Q: What are the two sequences?

A: The target is a dihydrofolate reductase from the Terrabacteria group: MNAIVSVTPSWGIGRDGALLVRNRADMRRFVELTMGGTVIMGRKTLQSFPGGPLRGRRNVVLTRGTGGLPEGVEVASGIEEALGLVADTTPDEVWLIGGQSVYQELLPWCERAYVTMNYVEAEADAWFPRLDDLPGWRIESREEGGVTAGGVPFEYLTYRQLEPRGLEGHD

The starting design is a 64-residue minibinder: QNFSYFSIFVFSHMLSVVYAMMKGKDDSPESQEDIEILAKLFGMDREELERVLEEIAEEMEEQQ

Co-folded model of the target and the binder:
């Protein structure tokens, strides 16, 4: 299972829609990485989609409530149920796409985090865990992404978790 | 309060296009590129996405 996230240097992921890092290259990369796969998200993330669930992908919504969700999604009421829904799915094809609580709850099962670092200061009220402060995570690769149309330089950082859950010796 | 990588970037690009539609200025190269990317992201054809975004713009105008 992988996380995919776009952050600023504070590891901020947003603030009431006020974090306006427009990165078209990163959105294209998101499409390329996730298409044909499985995406796991919170209710608010799904509800932000103007056309309902992301087409061409299997949509799993991690939420305690079951009402008010469109057709075409699978609902998990907790971590165990979410992991059960994707147990038979190729791990590299499963993507955490947010928000903050989904990242925090499922990060222990992620082998990798695909992080886009946008080099701009922005106020945030939601964060991705600071992987540089976590001893079980290391940078695997770093690639220059370029500069956004708004003049923001960015990089693609791939982090690897050394001991993700579900790698325990069951042989 | 539970923000995601996805909600914030999608919402920012979507709002940019919606505001351009409210002003009758969505024919700019920037708005057209945003519509293309959003269509691919949602797995919609371009015309379907444009109709959805236009409906959102109309609803926002009626609330003013």
């Amino acid at each position: 299972m992988n996380a995919i996230v776009s952050v600023t240097p504070s590891w901020g992921i947003g603030r009431d829609g006020a974090l306006l890092v427009r990165n078209r290259a990163d959105m294209r990369r998101f499409v390329e990485l996730t298409m044909g796969g499985t995406v796991i998200m919170g209710r608010k993330t799904l509800q932000s989609f103007p056309g309902g669930p992301l087409r061409g992908r299997r949509n799993v919504v991690l939420t305690r409530g079951t009402g008010g969700l469109p057709e075409g999604v699978e609902v998990a009421s907790g971590i165990e149920e979410a992991l059960g829904l994707v147990a038979d799915t190729t791990p590299d094809e499963v993507w955490l796409i947010g928000g903050q609580s989904v990242y925090q709850e499922l990060l222990p099962w992620c082998e990798r985090a695909y992080v886009t670092m946008n080099y701009v200061e922005a106020e945030a009220d939601a964060w991705f865990p600071r992987l540089d402060d976590l001893p079980g995570w290391r940078i695997e690769s770093r690639e220059e992404g370029g500069v956004t149309a708004g003049g923001v330089p960015f990089e693609y950082l791939t982090y690897r978790q050394l001991e993700p859950r579900g790698l325990e010796g069951h042989d | 309060q539970n923000f995601s990588y996805f909600s914030i970037f999608v919402f920012s690009h979507m709002l940019s296009v919606v505001y351009a539609m409210m002003k009758g200025k969505d024919d700019s190269p920037e708005s057209q590129e945003d519509i293309e990317i959003l269509a691919k992201l949602f797995g919609m054809d371009r015309e379907e996405l444009e109709r959805v975004l236009e409906e959102i713009a109309e609803e926002m105008e009626e609330q003013q």

Q: What is the site like?

A: It has a hydrophobic stretch, including target M27, F30, V31, F49, P50 and L54, bordered by target arginines R22, R24, R28 and R55. The binder meets it mainly with its first two helices. All structures and binding effects here are computed predictions, not measurements. Each variant is made from the best design so far, the incumbent, and compared with it.

Q: What happens with binder mutations S4E and I37R?

A: They give a large predicted loss. Binder S4, in the opening loop, only grazes target T45, while I37 in helix 2 rests against target R24, M27 and R28. The variant cannot be placed reliably. An arginine between two target arginines could be repelled, but neither mutation is tested alone.

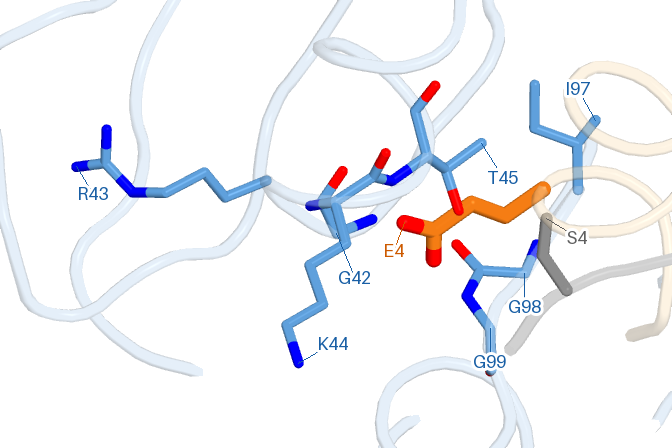
S4E, laid onto the earlier pose near target K44, T45 and G98, with the old side chain gray, the new one orange and target residues blue. Throughout, dashed lines are the polar contacts of just the one model drawn; the discussion ignores those that don't recur across predictions.

Q: And F6V, in helix 1?

A: It is expected to help greatly, and becomes the incumbent. Binder F6 touches target T45 and F49; valine keeps F49 and meets target M27 and F30. Binder F3 gains target K44 and S48, and S4 gains a backbone hydrogen bond with target T45, though some contacts with target M27 and R22 go elsewhere. The smaller side chain may let this end of the binder settle in.

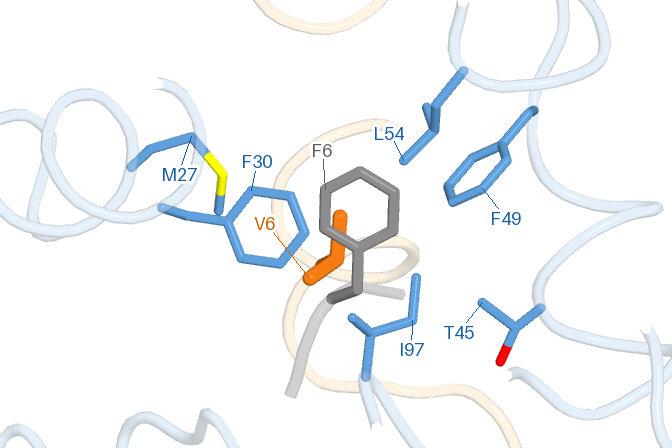
F6V with target M27, F30, T45 and F49.

Q: What about F3P with L41I?

A: By the model, this variant is much less likely to bind. Proline gives up binder F3's contacts with target K44 and S48. In helix 2, isoleucine keeps L41's contacts with target M27, F30, V31 and R57 but misses L54. The pose shifts, and binder S4 loses target T45 and G98. Either mutation could be responsible.

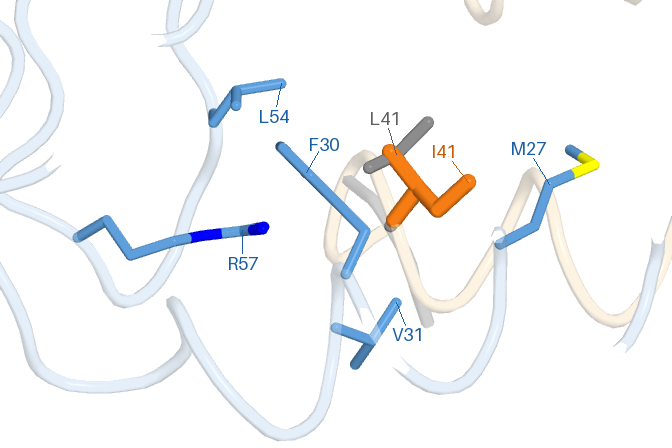
L41I with target M27, F30, V31, L54 and R57.

Q: How do S12D and V52E fare?

A: They are expected to hurt badly. In helix 1, binder S12 touches target L19 and hydrogen-bonds to target R22; aspartate trades both for a salt bridge with R22. In helix 3, glutamate loses V52's faint contact with target P50. Binder H13 also loses its hydrogen bond to target R22. The new salt bridge does not rescue the pair, whose effects cannot be separated.

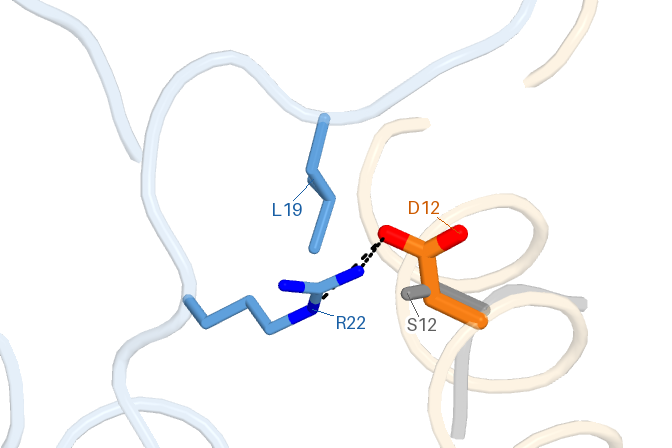
S12D with target L19 and R22.

Q: What does F42N do?

A: It brings a large predicted loss. Binder F42, in helix 2, lies against target F49, P50, G51 and L54, and its backbone hydrogen-bonds to that of target R55. With asparagine, no dependable pose emerges. A small polar side chain probably cannot cover this nonpolar patch.

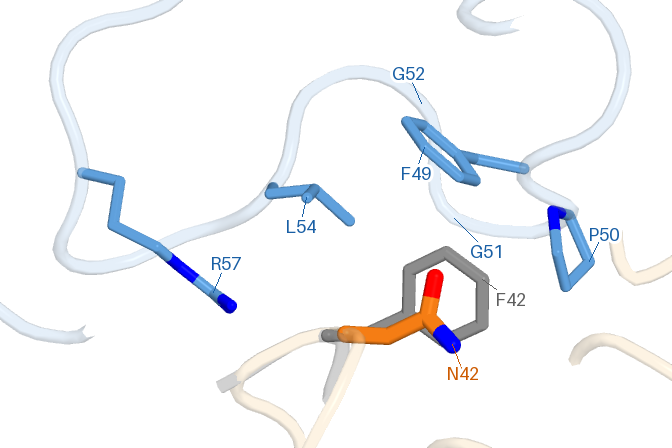
F42N with target F49, P50, G51 and L54.

Q: And I8L, in helix 1?

A: It is a predicted gain, and joins F6V in the incumbent. Leucine keeps isoleucine's contacts with target G17, A18 and L19 and also reaches target I13. Binder S7 swaps a contact with target T45 for a hydrogen bond to target S48. Leucine branches farther from the backbone, which may fit this surface better.

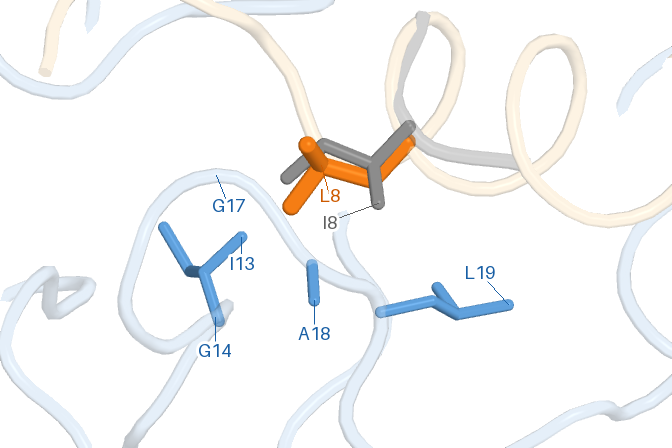
I8L with target I13, G17, A18 and L19.

Q: What about reversing a charge with E30R?

A: Predicted binding is about the same, so the incumbent stays. Binder E30, in helix 2, only brushes target R24. Arginine lies against R24, bringing like charges close. The added contact may offset the repulsion, or this position may simply matter little.

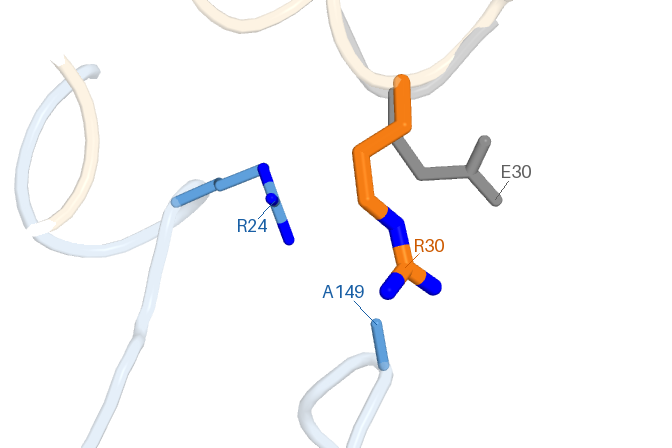
E30R with target R24 and A149.

Q: How does F3P do alongside M44I?

A: The pair is expected to hurt considerably. Proline leaves target K44 and S48 and only skims target I13 and G99. Binder M44, in the loop after helix 2, touches target G51 and R55; isoleucine keeps only R55. Binder V6 also loses target M27. The loss cannot be assigned to one mutation.

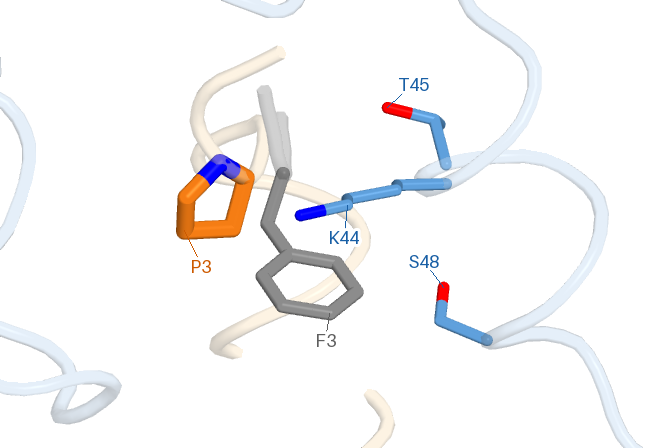
F3P with target K44, T45 and S48.

Q: And F42E?

A: The model makes binding far less likely. Binder F42's contacts around target F49, P50 and L54 give way to an uncertain placement. Although target arginines are nearby, burying a carboxylate against this nonpolar patch would probably be costly.

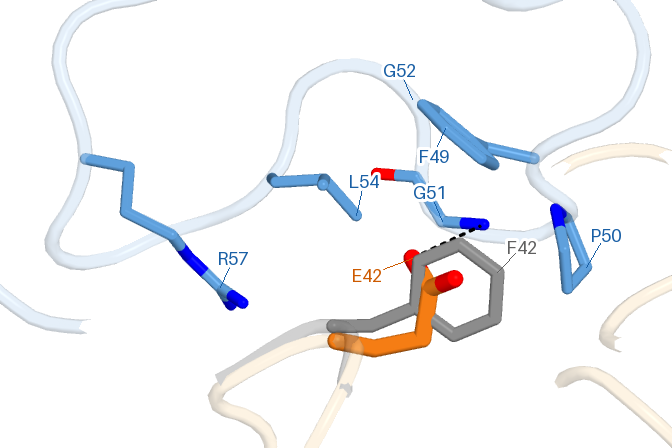
F42E with target F49, P50, L54 and R57.

Q: What about Q1S and S4G, in the opening loop?

A: Together they give a large predicted loss. Binder Q1 has only a faint contact with target Q100, whereas S4 touches target T45 and G98 and makes a backbone hydrogen bond with T45. Neither replacement holds a steady contact, and binder F3, Y5 and V6 each lose contact too. Glycine may loosen the loop, but its effect is not isolated.

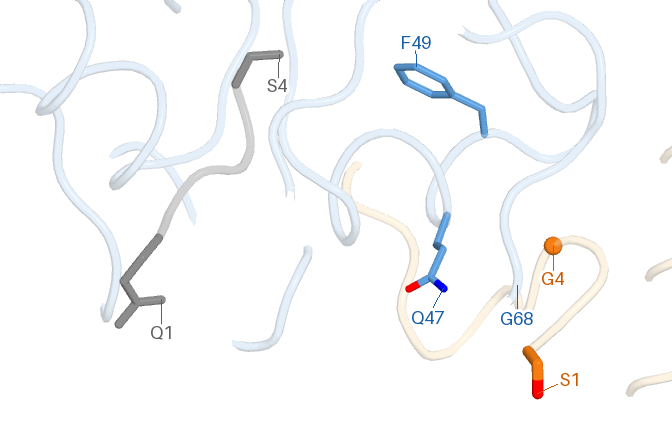
S4G and Q1S, with the old binder laid onto the new pose and target Q47, F49 and G68 drawn.

Q: What does Y5E do, in helix 1?

A: It is expected to hurt a great deal. Binder Y5 rests on target strand residues I4, V5 and S6; glutamate meets target K44 instead. The pose shifts, and binder F3 and S4 lose contacts around target K44, T45 and S48, while S12 and H13 gain backbone partners. The ring probably seats the helix against the strand in a way a charged side chain cannot.

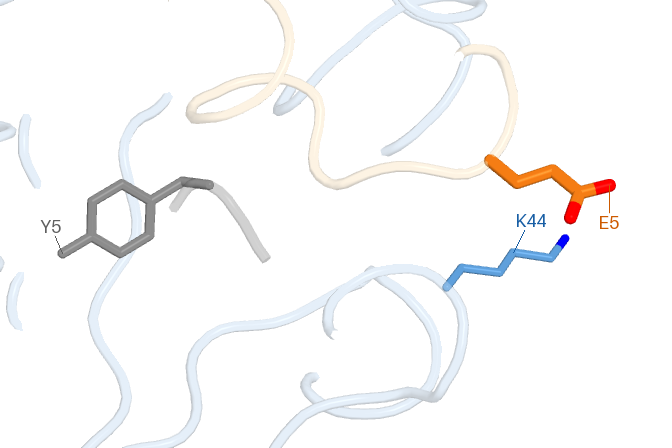
Y5E with target K44, the old binder laid onto the new pose.

Q: And S12Y?

A: There is no clear predicted change, and it is not kept. Binder S12's contact with target L19 and hydrogen bonds with target R22 give way to tyrosine lying against R22. Those hydrogen bonds appear replaceable.

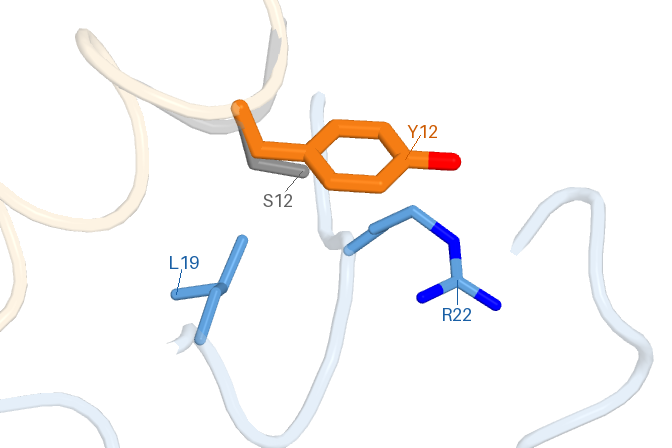
S12Y with target L19 and R22.

Q: How about F42L?

A: The variant is about as likely to bind, by the model, so the incumbent keeps F42. Leucine holds target F49 and P50 and the backbone bond to target R55, but misses G51 and L54. Binder V6, L8 and L41 also shed contacts. Set beside asparagine and glutamate, this suggests that the position needs hydrophobic bulk, though not necessarily a ring.

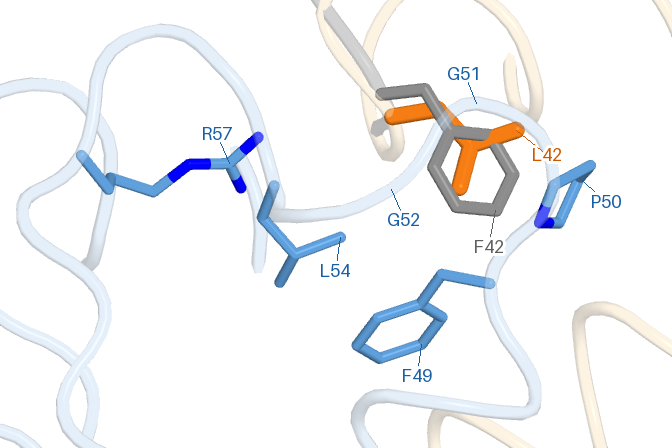
F42L with target F49, P50, G51 and L54.

Q: What happens with L8F and F9S, neighbors in helix 1?

A: The result is a large predicted loss. Phenylalanine keeps binder L8's contacts and adds target G14. Binder F9 spans target L19, R24 and M27, but serine retains only M27, and binder V6 loses target M27. Removing the F9 ring is a plausible cause, though L8F may contribute.

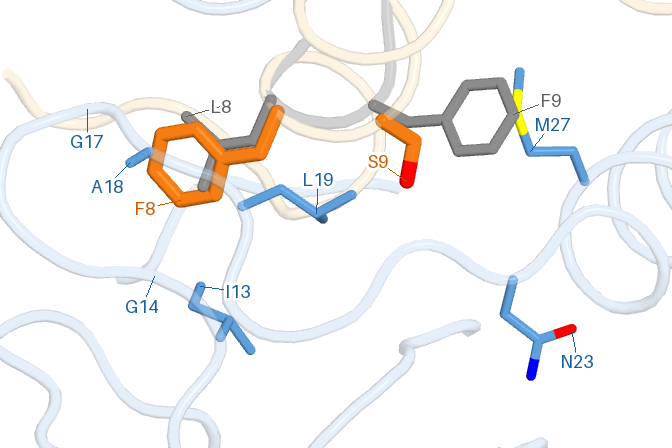
L8F and F9S with target I13, G14, L19 and M27.

Q: And F9V alone?

A: It is expected to hurt sharply. Valine keeps target L19 and M27 but falls short of R24. Binder F3 and S4 lose contacts with target K44, T45 and S48, while Y5, H13 and S16 gain others. As with serine, the side chain seems too small, so hydrophobicity alone is probably not enough.

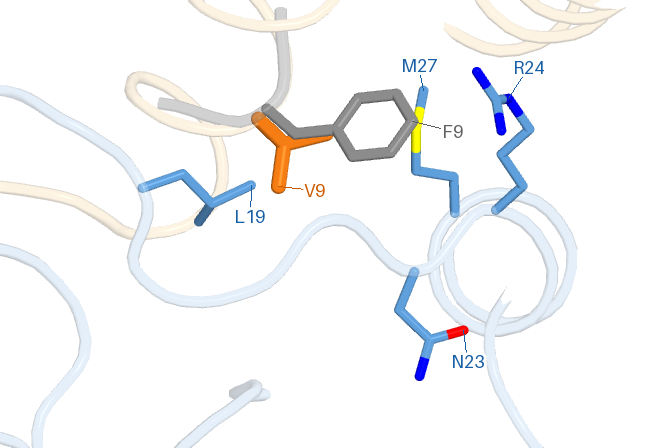
F9V with target L19, R24 and M27.

Q: What about S16D with V52I?

A: This variant is more likely to bind, by the model, and both mutations enter the incumbent. Binder S16, in helix 1, hardly reaches target R22; aspartate forms a salt bridge with it. Isoleucine loses V52's faint contact with target P50, and binder N2 gains target K44. The salt bridge is an appealing explanation, but V52I could also act within the binder's fold.

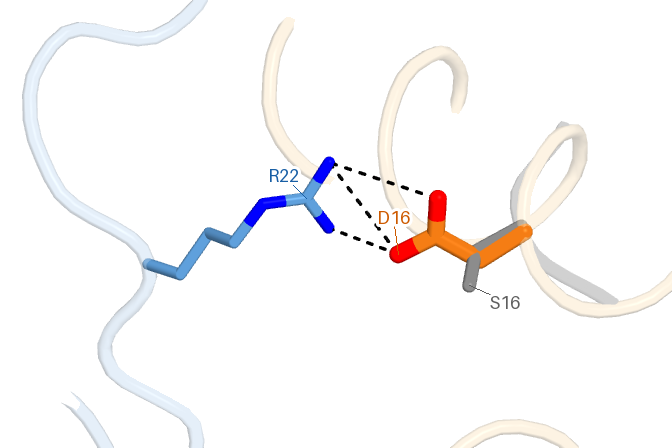
S16D with target R22.

Q: What does F42N do on this incumbent?

A: It is again a large predicted loss. Binder F42 still covers target F49, P50, G51 and L54, and asparagine leaves the pose unresolved. The new salt bridge apparently cannot stand in for that hydrophobic contact.

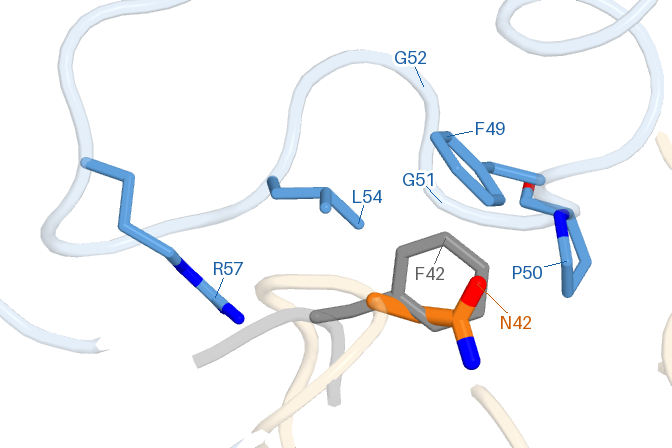
F42N with target F49, P50, G51 and L54.

Q: And F3P by itself?

A: It is predicted to make little difference, and is not kept. Proline exchanges target K44 and S48 for A126. Binder N2 and S4 lose backbone hydrogen bonds with target T45, while N2 gains a bond to the backbone of target S101. The earlier losses with F3P may therefore reflect L41I and M44I, although those incumbents were different.

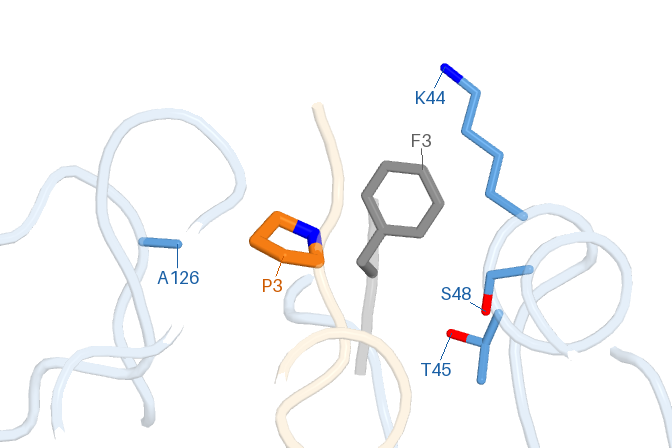
F3P with target K44, T45, S48 and A126.

Q: Which design is best overall?

A: The one carrying F6V, I8L, S16D and V52I. It is a large predicted gain over the start, with a confidently modelled interface.

Its sequence is: QNFSYVSLFVFSHMLDVVYAMMKGKDDSPESQEDIEILAKLFGMDREELERILEEIAEEMEEQQ

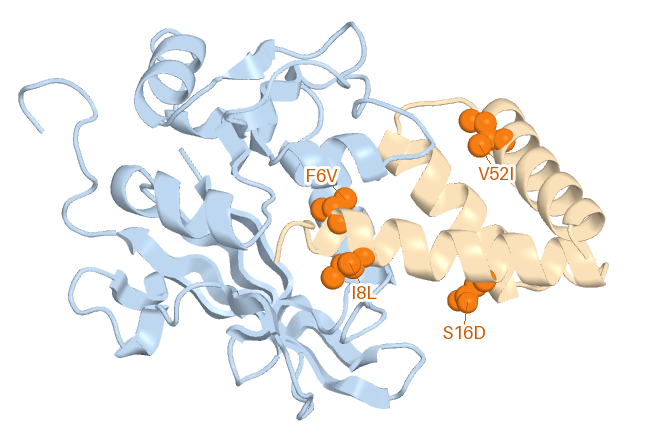
The final complex, with the target pale blue, the binder pale orange and side chains that differ from the start as orange spheres.

Q: What does this target want from a binder?

A: The predictions favor well-fitted hydrophobic side chains. In binder helix 1, that means tyrosine at 5 against the target strand, compact valine at 6 against target M27, F30 and F49, leucine at 8 reaching target I13, and phenylalanine at 9 spanning target L19, R24 and M27. In helix 2, they favor phenylalanine or leucine at 42 over target F49 and P50. Binder S4, I37, L41 and M44 seem worth keeping, though each is changed only in a pair.

Around the edge, binder D16, E33, D34, E36 and E48 form modelled salt bridges with target arginines, while binder positions 3, 12 and 30 each tolerate a substitution. The predictions argue against phenylalanine at 6, glutamate at 5, small side chains at 9, and polar or charged ones at 42.